The target is a YokE-like PH domain-containing protein from a Poribacteria bacterium, and the sequence may be a single domain of it. The site spans strands, loops and a helical stretch.

Target sequence: MAEFEYFPEHIRKTVLEHITPDEKIEMCFIAGSSISFSKDFVIITSKRVMVVDERTMGYLGKLYVNIKENVLIEDIESIKIYKSPINRLFRQASIGLKVDRYEYLINNGSAGEINKAVKLINEIRQKLVKN

Starting nanobody: EVQLVESGGGLVQPGGSLRLSCAASGGTISNSIVGWFRQAPGKEREFVAAISASDGDTAYADSVKGRFTISADNSKNTAYLQMNSLKPEDTAVYYCAKFKDFFYADWGQGTLVTVSS

Co-folded model of the target and the binder:
Amino acid sequence: MAEFEYFPEHIRKTVLEHITPDEKIEMCFIAGSSISFSKDFVIITSKRVMVVDERTMGYLGKLYVNIKENVLIEDIESIKIYKSPINRLFRQASIGLKVDRYEYLINNGSAGEINKAVKLINEIRQKLVKN
Amino acid sequence: EVQLVESGGGLVQPGGSLRLSCAASGGTISNSIVGWFRQAPGKEREFVAAISASDGDTAYADSVKGRFTISADNSKNTAYLQMNSLKPEDTAVYYCAKFKDFFYADWGQGTLVTVSS
Repeated sequence: MAEFEYFPEHIRKTVLEHITPDEKIEMCFIAGSSISFSKDFVIITSKRVMVVDERTMGYLGKLYVNIKENVLIEDIESIKIYKSPINRLFRQASIGLKVDRYEYLINNGSAGEINKAVKLINEIRQKLVKN
Repeated sequence: EVQLVESGGGLVQPGGSLRLSCAASGGTISNSIVGWFRQAPGKEREFVAAISASDGDTAYADSVKGRFTISADNSKNTAYLQMNSLKPEDTAVYYCAKFKDFFYADWGQGTLVTVSS
């Protein structure tokens, strides 16, 4: 499990700009792989799941932050865990977050981090629907 | 510092066989996951097969399962991909990779496999 403070500054700034002041960061980790040529920063707050990556653009190689997913936890209808054949060897998995008729993906996280993330999202979902 | 050299590619007719080799130097494969990936023109690089050289556990893409076999010979520091019952859709450049972890791999230069009559 990664500490948010150790994420690159530009990632941290972008995340903080897209959450409300009362939101707490509950968990974060790095997903993706060299196979997919991706490194995805996953942030779970008290209200949402964000998936963020770095991109380079143009001749000068300017670094930009891309928000791949920004999903409110209250909108999540169901969660599905996917395992590809190579995921087994690397002890990895992916999460699908179903919202309406769409599915948002967190791809190729460690199985331990994926299991913790699913548990945490479900705990937050239960808090958000309790009266 | 790790170098991976693929060999064994070539032209083969449909239904034929080829055996690819991935010889490693500058590091050992015995505690690594070694994999084969392929890239056809205009397509993304895709997973073919991988082996954990320490315990022999394997994984295959569905498209090659039953036709391809990955193996490792730690004494020769080499991984192999036996490709049987080749089809035109298997045509691609085949790359070997040695994984330090799921974020970092050393890649070979690739070997071309063409399946055509």

Numbering is sequential along each chain, with no antibody scheme. The site includes target residues Ile30 to Lys39 and Pro85 to Gln92. All structures and outcomes here are computed, and real binding may differ. Every substitution is in the nanobody, and each mutant is compared with the current lead, initially the starting design.

## Mutant 1: positions 101 and 103

In CDR3, Asp101 goes to Leu and Phe103 to Ala. The aspartate grazes target Phe90, while the phenylalanine lies against target Ile30, Ala31, Gly32 and Lys39. Predicted binding is sharply reduced. No reliable complex emerges, perhaps because alanine leaves that strand surface uncovered, though either substitution could contribute.

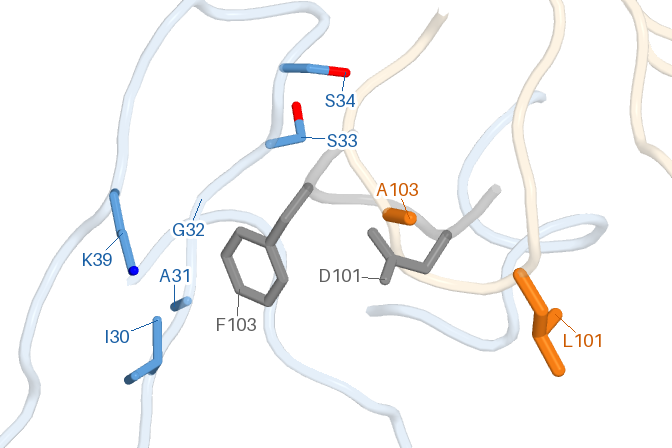
Phe103 to Ala and Asp101 to Leu, overlaid on the earlier pose near target Ile30 to Ser34 and Lys39, with old side chains gray, new ones orange and target residues blue. Throughout, dashed lines are the polar contacts of just the one model drawn; some don't hold up in repeat predictions, and the text doesn't count them.

## Mutant 2: positions 103 and 104

Phe103 goes to Leu, as does Tyr104, which has no lasting target contact. Predicted binding is essentially unchanged, and the lead stays. Leu103 retains only target Gly32, and Leu104 brushes target Ser34. Binder Phe102 gains packing on target Ser33 and Ile35 and a backbone hydrogen bond involving Ser34, which may offset the loss.

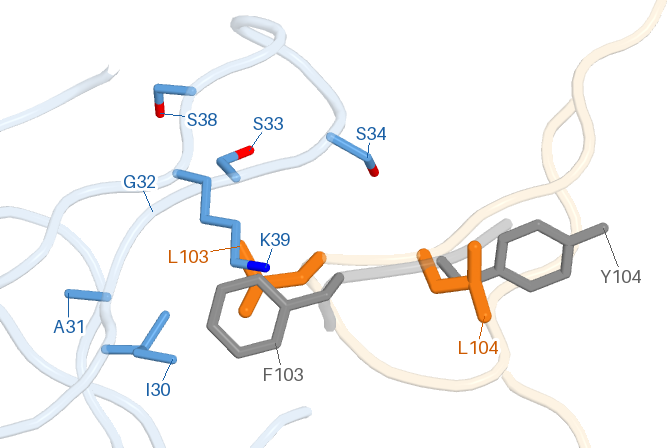
Phe103 to Leu and Tyr104 to Leu, near target Ile30 to Ser34 and Lys39.

## Mutant 3: positions 52 and 103

Ser52 to Asp, at a CDR2 position without persistent contact, accompanies Phe103 to Leu on the target's strand surface. The predicted effect is positive, and this becomes the current lead. Leu103 and Phe102 behave as in mutant 2, while Asp52 finds no steady partner. The contacts therefore do not explain why this pair fares better.

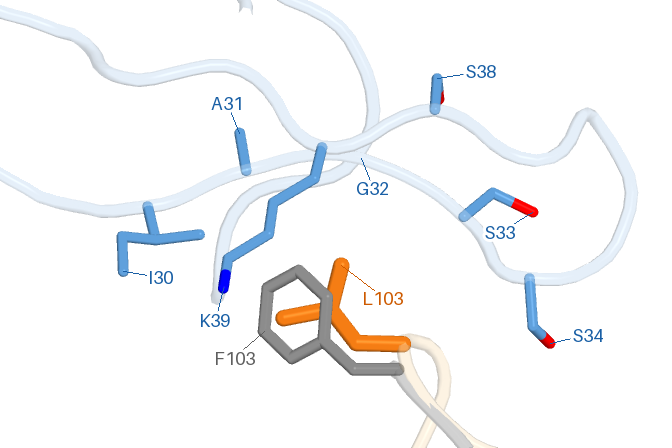
Phe103 to Leu, beside target Ala31, Gly32 and Ser33.

## Mutant 4: position 99

Phe99 to Trp alters a CDR3 residue nestled against target Ile35 and Phe90. The predicted effect is strongly negative. The model cannot place the nanobody with confidence, suggesting that the larger ring is poorly accommodated in this version of the binder.

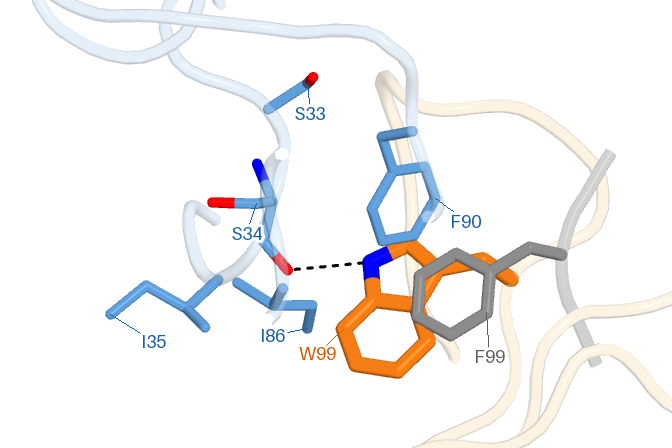
Phe99 to Trp, near target Ser34, Ile35 and Phe90.

## Mutant 5: positions 51 and 99

Ile51, at the fringe of target Leu89, goes to Val, and Phe99, against target Ile35 and Phe90, goes to Asp. Predicted binding is greatly reduced. Val51 has no steady contact and Asp99 only skims Phe90. The nanobody shifts, finding other packing but losing the hold of Phe102 on target Ser33 and Ser34. A carboxylate probably suits this nonpolar patch poorly, although its effect is not isolated.

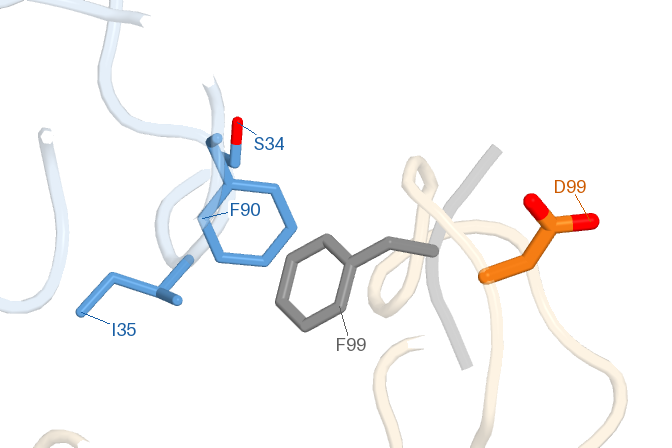
Phe99 to Asp, with target Ser34, Ile35 and Phe90.

## Mutant 6: position 102

Phe102 to Leu replaces a CDR3 ring that touches target Ser33, Ile35, Ile86, Phe90, Gln92 and Asn108, while its backbone hydrogen-bonds to Ser34. Predicted binding is reduced. Leucine keeps all of this except the contact with Ile86, so the ring's longer reach and broader face probably matter.

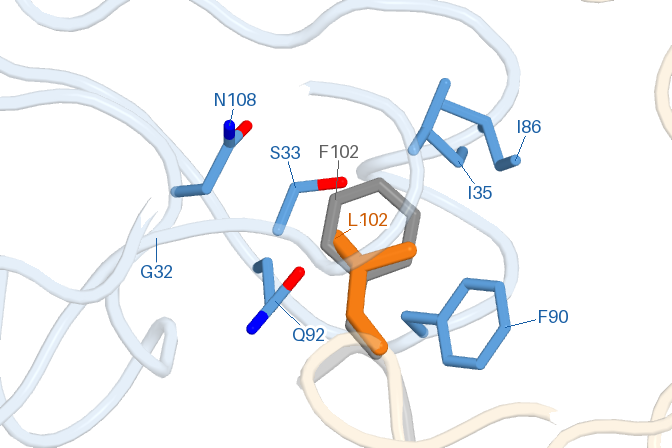
Phe102 to Leu, among target Ile35, Ile86, Phe90 and Gln92.

## Mutant 7: position 99

Phe99 to Val puts a short, branched side chain where the ring meets target Ile35 and Phe90. The predicted effect is large and negative. No dependable pose remains. Valine is hydrophobic but presumably too short to bridge these residues.

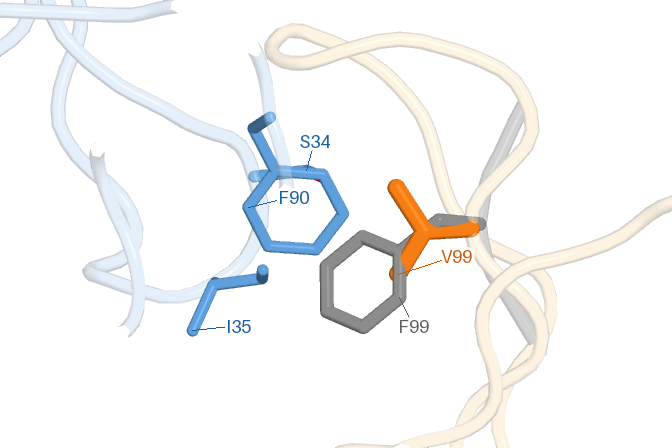
Phe99 to Val, facing target Ile35 and Phe90.

## Mutant 8: position 50

Ala50 to Leu enlarges a CDR2 residue in light contact with target Ile86 and Leu89. The predicted effect is negative. Leu50 packs against both, but binder Phe37 loses target Ile86, and binder Phe102 loses target Ser33 and Ile35. The added bulk appears to wedge neighboring contacts apart.

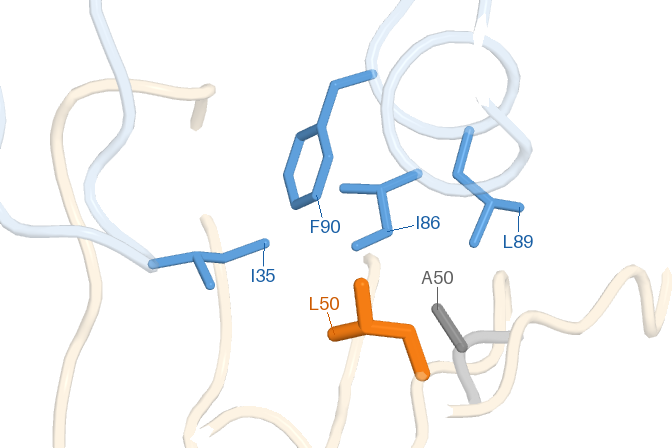
Ala50 to Leu, next to target Ile86 and Leu89.

## Mutant 9: position 103

Leu103 to Ala trims the side chain resting on target Gly32. Predicted binding is heavily reduced. As in mutant 1, no convincing complex forms, and here alanine alone is responsible. Glycine leaves the strand backbone exposed, and covering it likely takes a sizable nonpolar group.

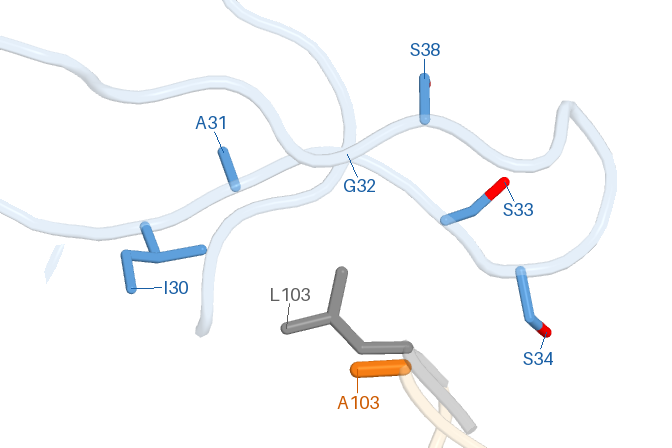
Leu103 to Ala, near target Ala31, Gly32 and Ser33.

## Mutant 10: positions 59, 99 and 102

Ala59 goes to Gln, Phe99 to Leu and Phe102 to Met. The CDR2 alanine sits against target Pro85 and Leu89, and both rings touch target Ile35 and Phe90. The predicted effect is severely negative. The nanobody's placement becomes uncertain. Removing both aromatics is a plausible cause, but glutamine may also crowd the helix.

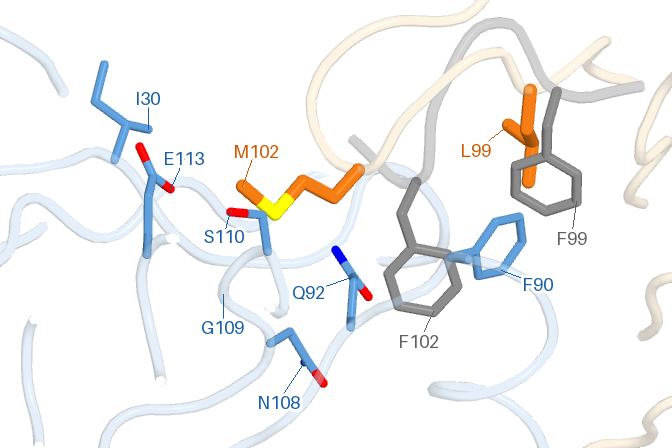
Phe102 to Met and Phe99 to Leu, with target Phe90, Gln92 and Asn108.

## Mutant 11: positions 57, 59 and 103

Asp57 goes to Met, Ala59 to Arg and Leu103 to Glu. Asp57 forms a salt bridge with target Arg88 and joins Ala59 against target Leu89, while Leu103 covers target Gly32. Predicted binding is much reduced. No trustworthy pose is found. Charges at the nonpolar contacts of positions 59 and 103 could be responsible, but the substitutions cannot be separated.

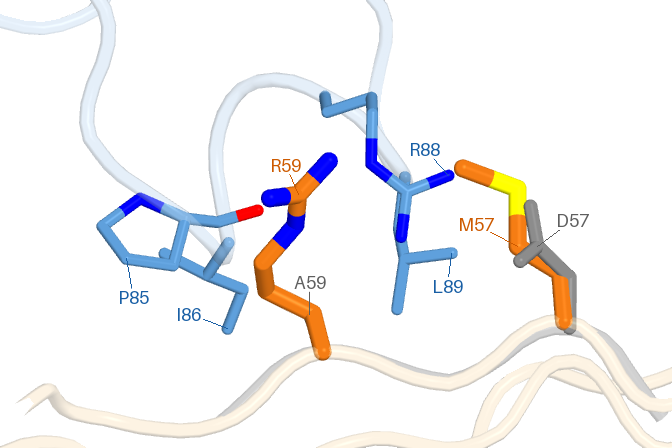
Ala59 to Arg and Asp57 to Met, overlaid on the earlier pose beside target Pro85, Arg88 and Leu89.

## Mutant 12: positions 57, 99 and 101

Asp57 goes to Ser, Phe99 to Trp and Asp101 to Ser. The old residues respectively pair with target Arg88, pack against target Ile35 and Phe90, and graze Phe90. Predicted binding is improved, making this the current lead.

Trp99 hydrogen-bonds to the backbone of target Ser34 and packs on target Ser34, Phe37 and Phe90. Ser57 merely brushes target Leu89, and Ser101 has no steady contact. The Arg88 salt bridge goes, as does binder Thr58's hydrogen bond to that arginine, while binder Phe37, Phe47 and Ala59 gain contacts with target Phe37, Ile35 and Ile86, respectively. Since tryptophan alone is unfavorable in mutant 4, one or both serines probably let the interface resettle around it.

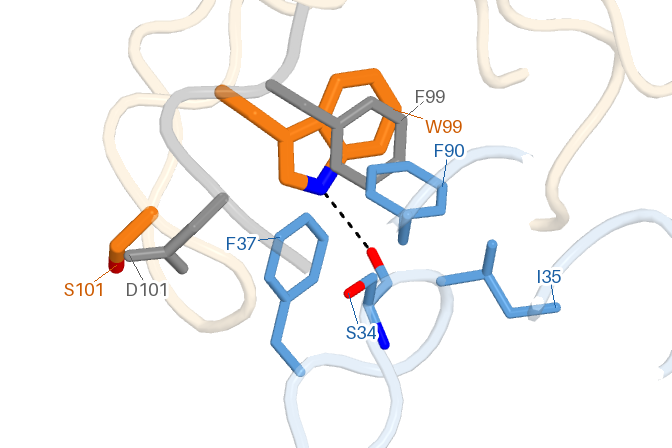
Phe99 to Trp and Asp101 to Ser, near target Ser34, Phe37 and Phe90.

## Mutant 13: positions 51, 55 and 57

In CDR2, Ile51 goes to Val, Asp55 to Gly and Ser57 to Glu. Ile51 and Ser57 lightly touch target Leu89, and Asp55 forms a salt bridge with target Arg91. Predicted binding is about the same, so the lead is retained. Val51 still skims Leu89 and the salt bridge disappears, but Glu57 packs along target Arg88 and Leu89, possibly compensating.

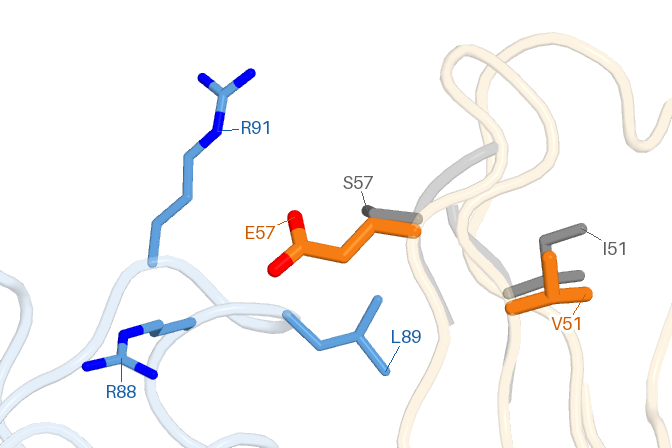
Ser57 to Glu and Ile51 to Val, with target Arg88, Leu89 and Arg91.

## Mutant 14: position 104

Tyr104 to Val shrinks a CDR3 residue that just reaches target Phe37 and Lys39. The predicted effect is positive, and the mutant takes over as lead. Val104 only brushes target Phe37, and binder Phe102 loses a backbone hydrogen bond with target Ser34. These contacts do not account for the gain, which may come from a change in loop shape.

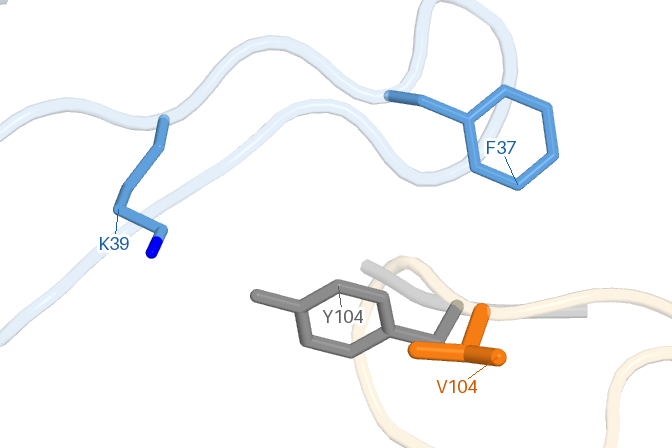
Tyr104 to Val, beside target Phe37 and Lys39.

## Mutant 15: positions 51, 103 and 104

Ile51 goes to Tyr, Leu103 to Pro and Val104 to Ile. Leu103 now lies against target Gly32, Phe37 and Lys39, while Ile51 and Val104 graze target Leu89 and Phe37, respectively. Predicted binding is drastically reduced. The model settles on no credible arrangement. Proline may distort CDR3, though the other substitutions could share the blame.

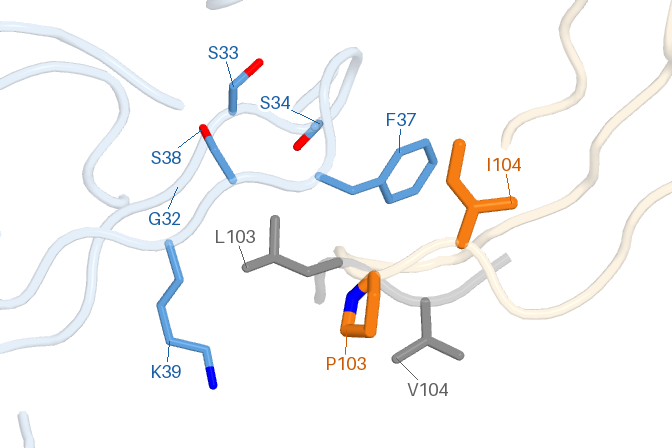
Leu103 to Pro and Val104 to Ile, overlaid on the earlier pose near target Gly32, Phe37 and Lys39.

## Mutant 16: positions 57, 102 and 103

Ser57 goes to Gly, Phe102 to Leu and Leu103 to Ile. The serine skims target Leu89, the ring now covers target Ile30, Ala31 and Gly32, and the leucine lies alongside. The predicted effect is negative. Gly57 and Ile103 keep their predecessors' contacts, but Leu102 moves to target Phe90 and Gln92, with a backbone hydrogen bond involving Ser34. Losing the ring is a likely cause, consistent with mutant 6.

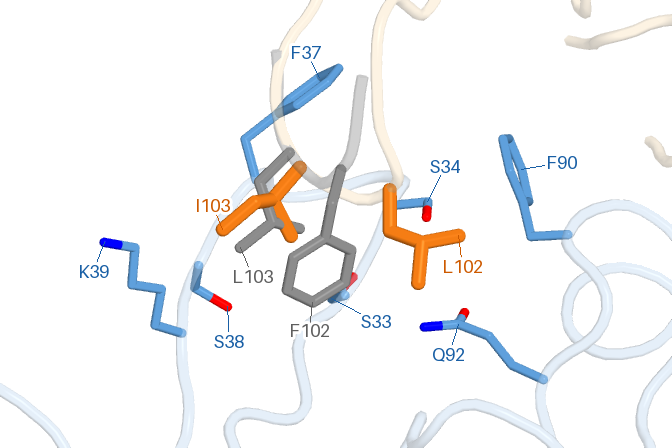
Leu103 to Ile and Phe102 to Leu, among target Phe37, Lys39, Phe90 and Gln92.

## What the predictions favor

Mutant 14 is the best design, with predicted binding greatly improved over the start and a confidently modelled interface. It carries Ser52 to Asp, Asp57 to Ser, Phe99 to Trp, Asp101 to Ser, Phe103 to Leu and Tyr104 to Val.

Final nanobody: EVQLVESGGGLVQPGGSLRLSCAASGGTISNSIVGWFRQAPGKEREFVAAIDASDGSTAYADSVKGRFTISADNSKNTAYLQMNSLKPEDTAVYYCAKWKSFLVADWGQGTLVTVSS

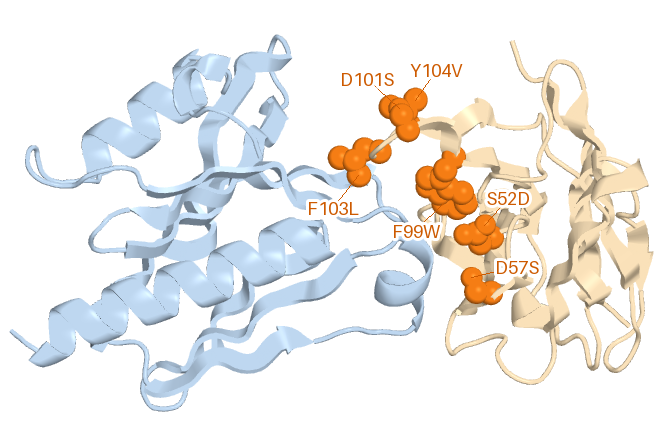
The final complex, with the target pale blue, the binder pale orange and side chains differing from the start as orange spheres.

The predictions favor a largely hydrophobic interface centered on CDR3. Position 99 needs an aromatic ring against target Phe90, with tryptophan favored only alongside the serines at 57 and 101. Position 102 prefers phenylalanine, and 103 a substantial nonpolar residue such as leucine over target Gly32. Valine is preferred to tyrosine at 104.

Around this core, binder Ile33, Phe47 and Ala59 cover the target's helical patch, and binder Phe37, Ala105 and Trp107 meet target Phe37. Binder Asp52 and Asp55 form salt bridges with target Arg91, although mutant 13 suggests that Asp55 is negotiable.

The predictions argue against small side chains at 99 or 103, leucine at 102 and added bulk at 50. Less certainly, because they appear only in combinations, charges at 59, 99 or 103 and proline at 103 are also best avoided.